# Minibinder design against a Dictyostelium DUF2383 protein

A tryptophan on one of the target's helices lay at the centre of this site, with hydrophobic side chains to one side and glutamates and polar loops to the other. The target was a DUF2383 domain-containing protein from Dictyostelium, possibly a single domain of it, and the binder was a helical miniprotein of 63 residues. All structures and binding outcomes here were computational predictions, and none was measured.

Target sequence: MLSSMVGSQKEFSNSLRELLELDYDAVEAYKTSIDRIRDPESKEMITGFMRDHENHIKELTDIFKKHNMDCPQGPTSKQWLTKGKVVLSNIIGDDGILSAMHSNEEETTKAYETLVNREDIWEDSEDFLRRGLEDEKRHKTGIEERRKVLKEKH

Starting binder: SNEELDRLIRLVVKFMREIQEEIRELEDSGDDSEEVQAEIRELERPYRFFYRFAKDLRESRNQ

Here is the predicted structure of the unmutated complex.
């Protein structure tokens, strides 16, 4: 049952907190994966994507500060972060790693899309959310294109 | 290889079952607090990731 997608909380602020947690989770997933990628162009690409998520964290944190609100300071619970890292560590080959990153970007893309379309969106977050959504779409496309290149080499 | 894919699928499915069990235990506890509901939502996020990834792995097996 996936009834509680990120972005579906009654209060916009709570959905935005969940989005910030997703960006933290994305950084951890990329950190776990970057060293294991053998293809240099793929490694450079996902390193750049990790930096985009780090920038999202900074911008989101600044938005919460302007609203005088506390916000998450790190990823989702450590137990499930650890299990996610175990799964990532068991992936063999660049294509599999990129597939896992694509799956992760699907979640963040949906979350950004949901928040940017909320009726109760904070006015000062709208531009960021639109830029963030475009970042997530670019990440997905870049991964898809790189996976095609890697499959064609065999 | 399909053996590597199958092993990984089993690991992902095992973790999905563990998450579902944790959610069920929280739902069955009778505790309706916002803290418990937040915990359920936190569990649903890794569940969605594992679900999508397992789907992608199964699709890869068709090659």
């Amino acid at each position: 049952m996936l009834s509680s997608m990120v972005g579906s909380q009654k209060e916009f602020s709570n959905s935005l907190r969940e989005l910030l947690e997703l960006d933290y989770d994305a950084v951890e997933a990329y950190k776990t994966s970057i060293d294991r990628i053998r293809d240099p162009e793929s490694k450079e690409m996902i390193t750049g994507f990790m930096r985009d998520h780090e920038n999202h964290i900074k911008e989101l944190t600044d938005i919460f500060k302007k609203h005088n609100m506390d916000c998450p300071q790190g990823p989702t619970s450590k137990q499930w972060l650890t299990k996610g890292k175990v799964v990532l560590s068991n992936i063999i080959g660049d294509d599999g790693i990129l597939s896992a990153m694509h799956s992760n970007e699907e979640e963040t893309t949906k979350a950004y899309e949901t928040l940017v379309n909320r009726e109760d969106i904070w006015e000062d977050s709208e531009d960021f959310l639109r830029r963030g959504l475009e970042d997530e779409k670019r990440h997905k496309t870049g991964i898809e294109e790189r996976r095609k290149v890697l499959k064609e080499k065999h | 290889s399909n053996e590597e894919l199958d092993r990984l699928i089993r690991l992902v499915v095992k973790f999905m079952r563990e998450i579902q069990e944790e959610i069920r235990e929280l739902e069955d506890s009778g505790d309706d607090s916002e803290e418990v509901q937040a915990e359920i939502r936190e569990l649903e996020r890794p569940y969605r990731f594992f679900y999508r990834f397992a789907k992608d792995l199964r699709e890869s097996r068709n090659q």

The binder's first helix ran along the target's W80, K83, V87, N90 and I91. Its second helix also met W80 and presented arginines to the target's E18, E21 and E107. Each variant was made from the current lead, initially the starting binder, and compared with it. Changes always refer to binder positions.

## F15->I/Y51->D

Binder F15 rested on the target's K83, V86 and V87, while Y51 had no consistent contact. The modelled interface deteriorated, and no reliable pose emerged. Either the reshaped hydrophobic contact or the new charge could have been responsible.

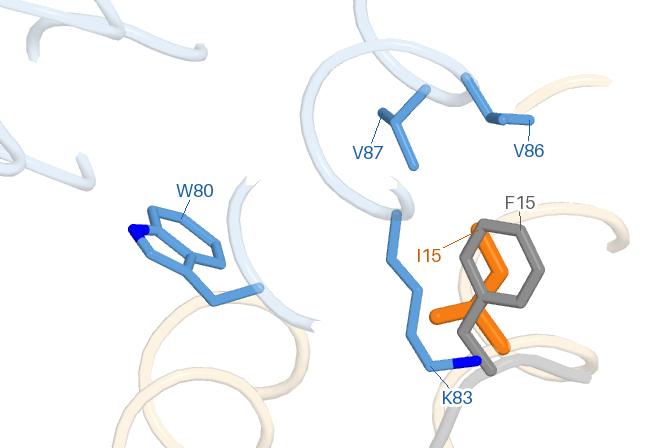
F15->I beside target W80, K83, V86 and V87, with the old side chain gray, the new one orange and target residues blue. Only one of the repeated predictions is pictured each time, with dashes for its possible hydrogen bonds; the text follows the consensus of the predictions, so the two can differ.

## R7->E

Binder R7, on the first helix, made no lasting contact with the target. Reversing its charge left the modelled interface about the same, so the lead was retained. The glutamate found no partner either, suggesting that charge mattered little here.

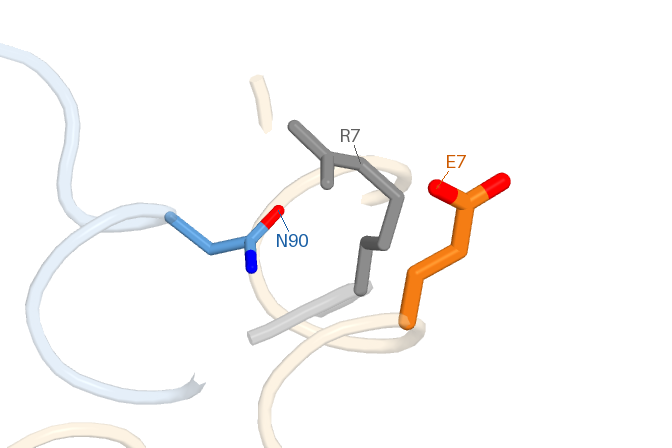
R7->E near target N90.

## E22->R/R41->H/R48->L

Binder E22 hydrogen-bonded to the target's W80. Binder R41 and R48 both touched target S4 and formed salt bridges with target E18 and E107, respectively. With all three replaced, the modelled interface deteriorated. The binder could not be placed with confidence, plausibly because neither histidine nor leucine could reproduce an arginine's reach and charge.

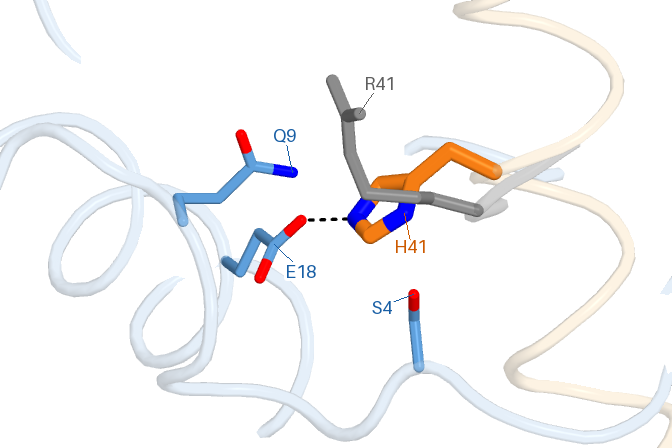
R41->H with target S4, Q9 and E18.

## L8->K

Binder L8 lay against the target's N90 and I91. This single change made the modelled interface deteriorate sharply and left no dependable pose. Lysine probably brought a charge that was costly to bury against the target's isoleucine.

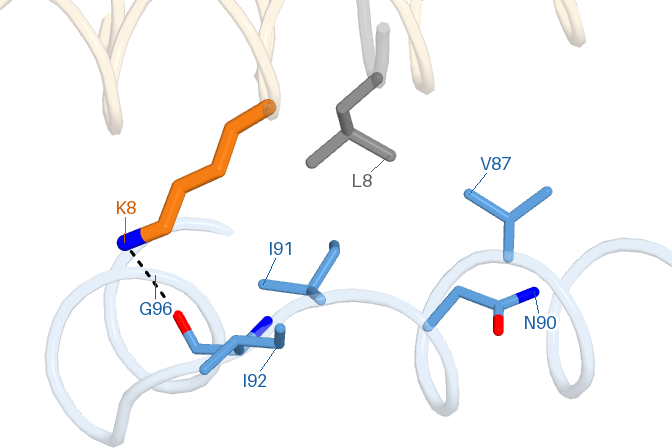
L8->K among target V87, N90, I91 and I92.

## E42->A

Binder E42, on the second helix, sat close to the like-charged E21 of the target. The modelled interface improved, and the variant became the current lead. Alanine nestled against target T76, and removing the repulsion between glutamates was the likely benefit.

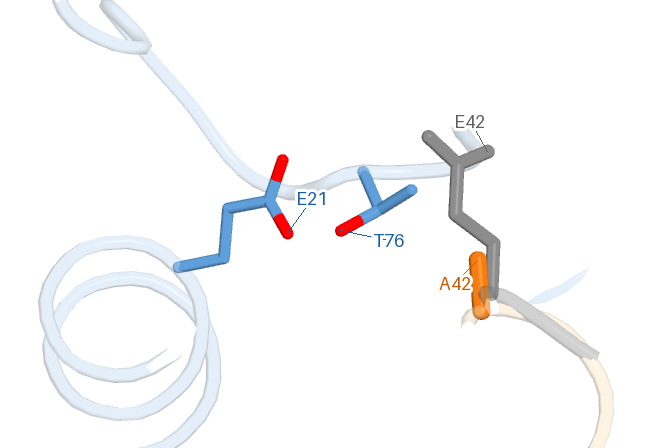
E42->A beside target E21 and T76.

## E18->R/I19->E/R48->Y

Binder E18 paired with the target's K83 and, like I19, touched target W80. Binder R48 contacted target S4 and M5 and bridged to E107. A large deterioration of the modelled interface followed, with no trustworthy pose. The variant removed salt-bridging partners on both helices and put a charge beside the tryptophan, any of which could have hurt.

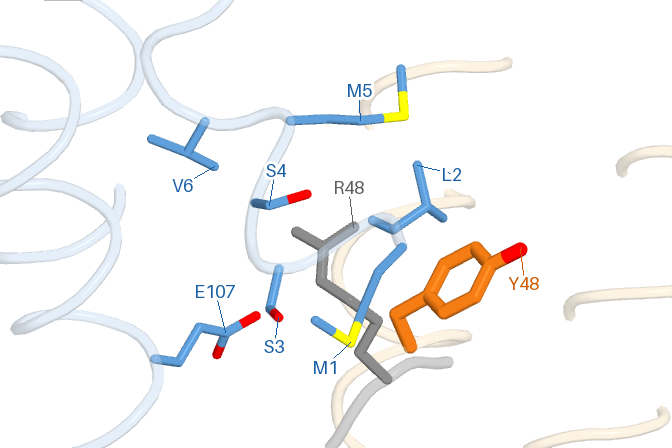
R48->Y near target S4, M5 and E107.

## L11->I/E18->K/F50->Y

Binder L11 touched the target's V87, E18 bridged to target K83, and F50 covered target W80, G84 and V87. The modelled interface deteriorated greatly, and the binder's placement became uncertain. A lysine facing K83 or a hydroxyl in the hydrophobic patch might explain this, although neither was tested alone.

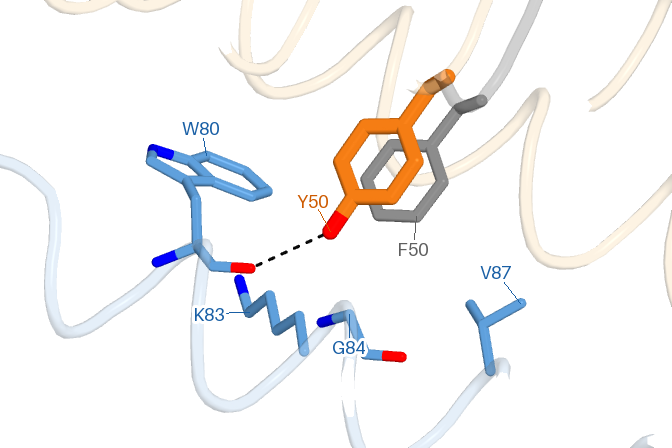
F50->Y with target W80, K83, G84 and V87.

## E22->W

Binder E22 lay against the target's W80 and hydrogen-bonded to it. With tryptophan here, the modelled interface deteriorated. The new ring touched target Q79 and W80 but made no hydrogen bond, so the added bulk apparently did not make up for the polar interaction.

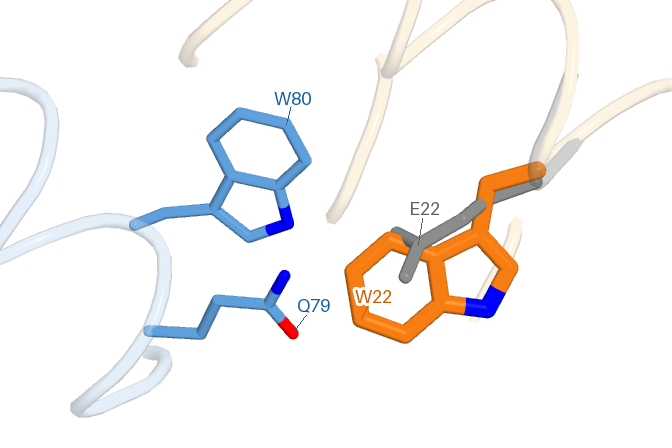
E22->W beside target Q79 and W80.

## R41->Y/F49->Q/F50->Q

Binder R41 touched the target's Q9 and paired with its E18. Binder F49 met target N104, and F50 lay over W80, G84 and V87. The modelled interface deteriorated severely, yielding no credible pose. Losing the salt bridge and making the second helix's hydrophobic face polar may both have contributed.

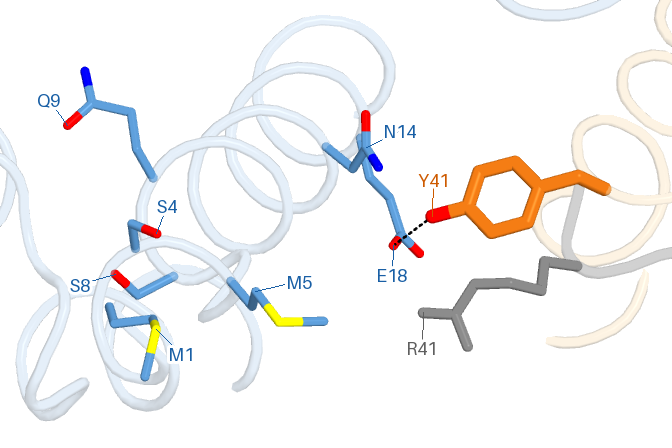
R41->Y near target S4, Q9 and E18.

## F15->V/R52->Y

Binder F15 contacted the target's W80, K83 and V87, while R52 bonded to the backbone of target S103 and paired with E107. Together these changes made the modelled interface deteriorate. Valine reached only target K83. Tyrosine lay on target S103 and hydrogen-bonded to K110, but gave up the salt bridge, which may have been the greater cost.

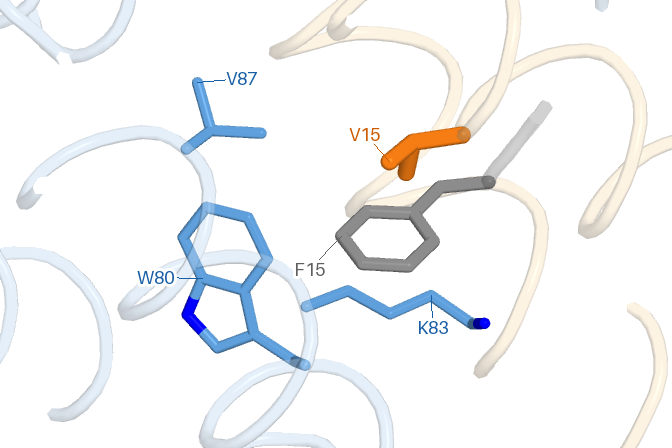
F15->V with target W80, K83 and V87.

## E4->D/A42->R/P46->G

Binder E4 grazed the target's I92, A42 touched target T76, and P46 rested on target W80. The modelled interface improved greatly, and all three changes entered the lead. D4 settled against I92, R42 formed a salt bridge with target E21, and G46 only brushed W80.

Position 42 had now gone from repelling E21 to complementing it, a plausible source of the gain. Removing a proline from within the second helix may also have eased its geometry, but the contributions were not separated.

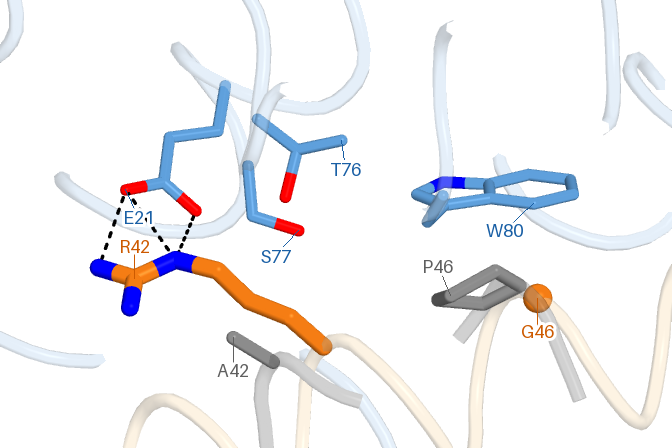
A42->R and P46->G near target E21, T76, S77 and W80.

## F15->V/A54->L

Binder F15 lay across the target's K83, V86 and V87, whereas A54 had no regular target contact. The modelled interface improved, making this the current lead. Valine kept only K83, and L54 did not engage the target, so the contacts did not explain the gain. Leucine might have supported the binder's own fold. Valine at 15 had now appeared in variants with opposite outcomes, in different backgrounds and never alone.

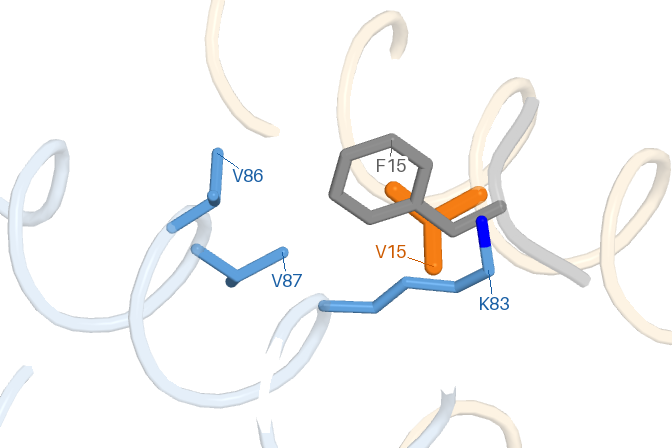
F15->V beside target K83, V86 and V87.

## E18->Q/E44->T

Binder E18 formed a salt bridge with the target's K83, and E44 hydrogen-bonded to target S4. Replacing both caused the modelled interface to deteriorate. Glutamine hardly reached K83 and the shorter threonine lost S4, so the cost probably came from one or both of these polar links.

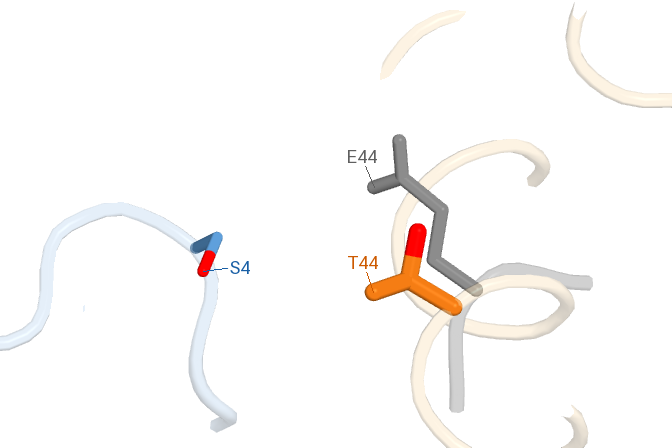
E44->T near target S4.

## F49->I

Binder F49 touched the target's W80, A100, S103 and N104, and also made a backbone hydrogen bond to S103. The modelled interface was essentially unchanged, and the lead stayed as it was. Isoleucine kept that bond and lay against target S103, N104 and E107, suggesting that an aromatic ring was not required.

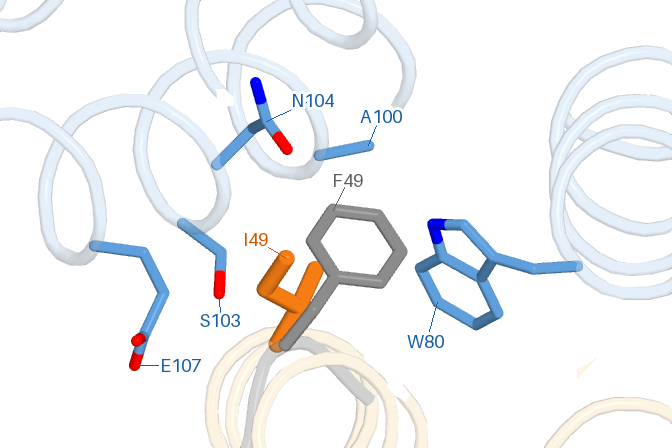
F49->I among target W80, A100, S103, N104 and E107.

## R41->Y

Binder R41 lay along the target's S4 and Q9 and paired with its E18. This change alone produced a steep deterioration of the modelled interface. Tyrosine retained only S4. The loss of the salt bridge and the Q9 contact was the likely cause, consistent with the earlier variants that had replaced this arginine.

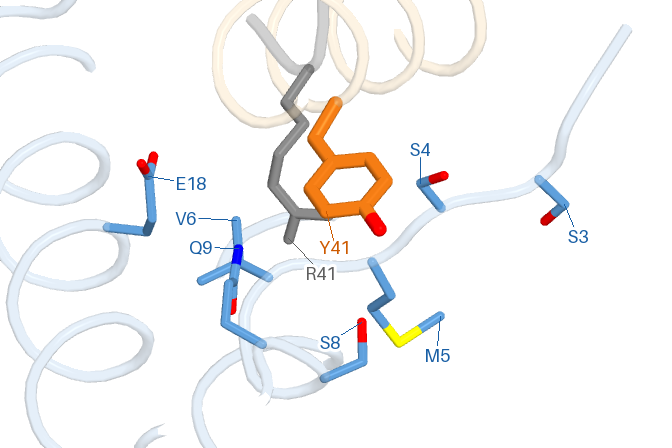
R41->Y with target S4, Q9 and E18.

## F49->I/F50->L/S60->I

Binder F49 spanned the target's W80, A100, S103 and N104, F50 rested on target W80 and V87, and S60 had no persistent contact. The modelled interface improved, and the lead took on all three changes. I49 touched target W80, S103, N104 and E107, L50 kept W80 and V87, and I60 skimmed target D95 and R147. Elsewhere, binder E39 and R42 gained contact with target S77.

Since F49->I alone had been neutral, the gain presumably needed at least one of the other changes. Smaller hydrophobic side chains may have let the helix sit more snugly.

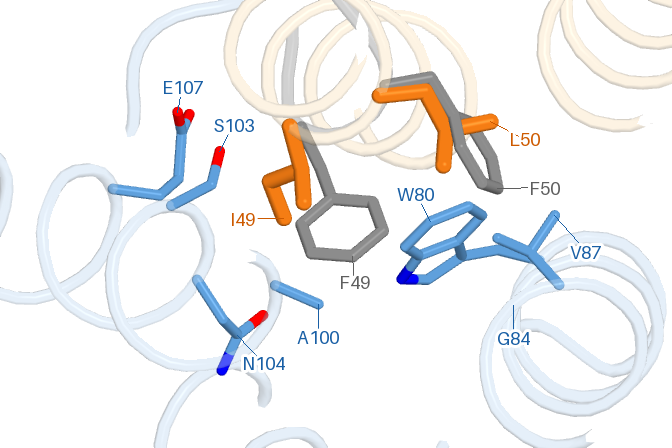
F49->I and F50->L around target W80, V87, S103 and N104.

## L11->R/E22->A

Binder L11 touched the target's V86 and N90, while E22 by now only grazed target Q79. The modelled interface held steady, and neither change was kept. Arginine retained N90, perhaps with its charged tip in solvent, and alanine still brushed Q79. With its earlier bond to W80 already gone, E22 probably had little left to lose.

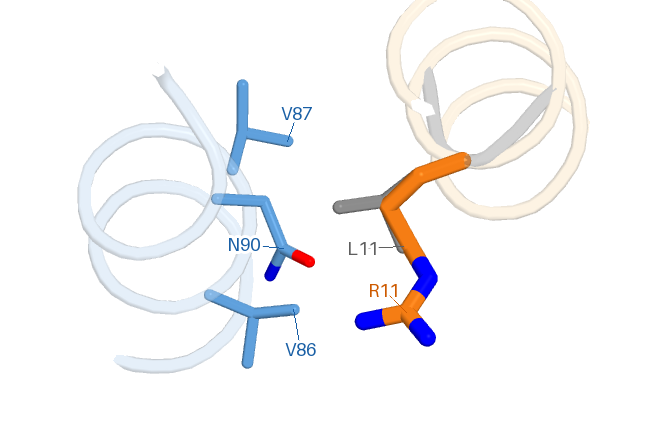
L11->R beside target V86, V87 and N90.

## E18->R/L43->I/E44->A

Binder E18 paired with the target's K83, L43 lightly touched target Q79 and W80, and E44 hydrogen-bonded to target S4. Here the modelled interface deteriorated, so the lead stood. R18 lay against the like-charged K83, I43 remained marginal, and A44 lost S4. Binder E22 picked up a salt bridge to K83, which apparently did not offset the lost polar contacts.

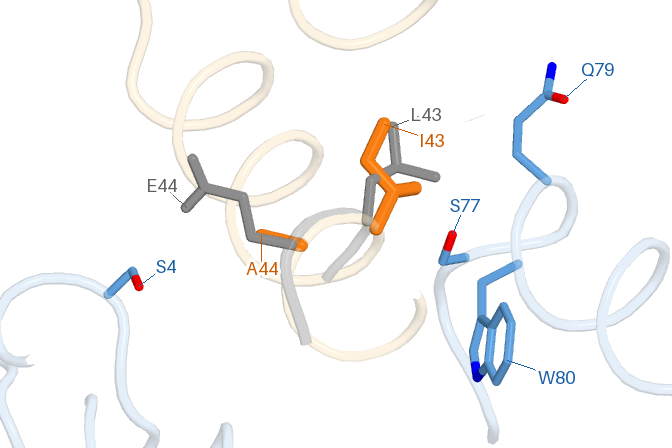
L43->I and E44->A near target S4, S77, Q79 and W80.

## The resulting design

The best design was the lead produced by F49->I/F50->L/S60->I. Relative to the start it carried E4->D/F15->V/E42->R/P46->G/F49->I/F50->L/A54->L/S60->I, and its modelled interface was greatly improved and confidently predicted.

Final binder: SNEDLDRLIRLVVKVMREIQEEIRELEDSGDDSEEVQAEIRRLERGYRILYRFLKDLREIRNQ

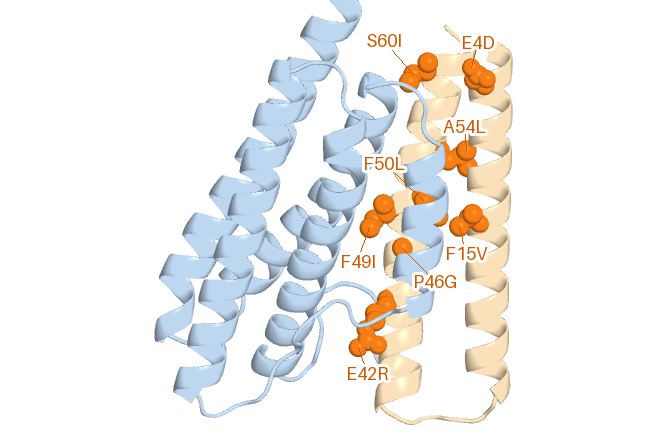
The whole final complex, with the target pale blue, the binder pale orange and side chains that differ from the start as orange spheres.

## What the target wanted from a binder

The predictions favored a hydrophobic face over the target's W80, V87, I91 and A100, supplied by binder L8, V15, I19, I49, L50 and F53. Aliphatic side chains served at 15, 49 and 50, so large rings were unnecessary there. Lysine at 8 was strongly disfavored, as were variants containing glutamine or tyrosine at 50.

Around that face, the predictions favored complementary charge. Binder R41 paired with target E18, R42 and R45 with target E21, and R48 and R52 with target E107. The evidence was clearest for keeping arginine at 41 and avoiding glutamate at 42. Binder E18 paired with target K83, and E44 bonded to target S4. Every variant replacing either fared worse, though always alongside other changes.

Binder positions 7 and 11 appeared tolerant of charge. The changes to avoid, by these predictions, were tryptophan at 22, charge within the hydrophobic patch, like charges facing each other, and aromatic rings in place of salt-bridging arginines.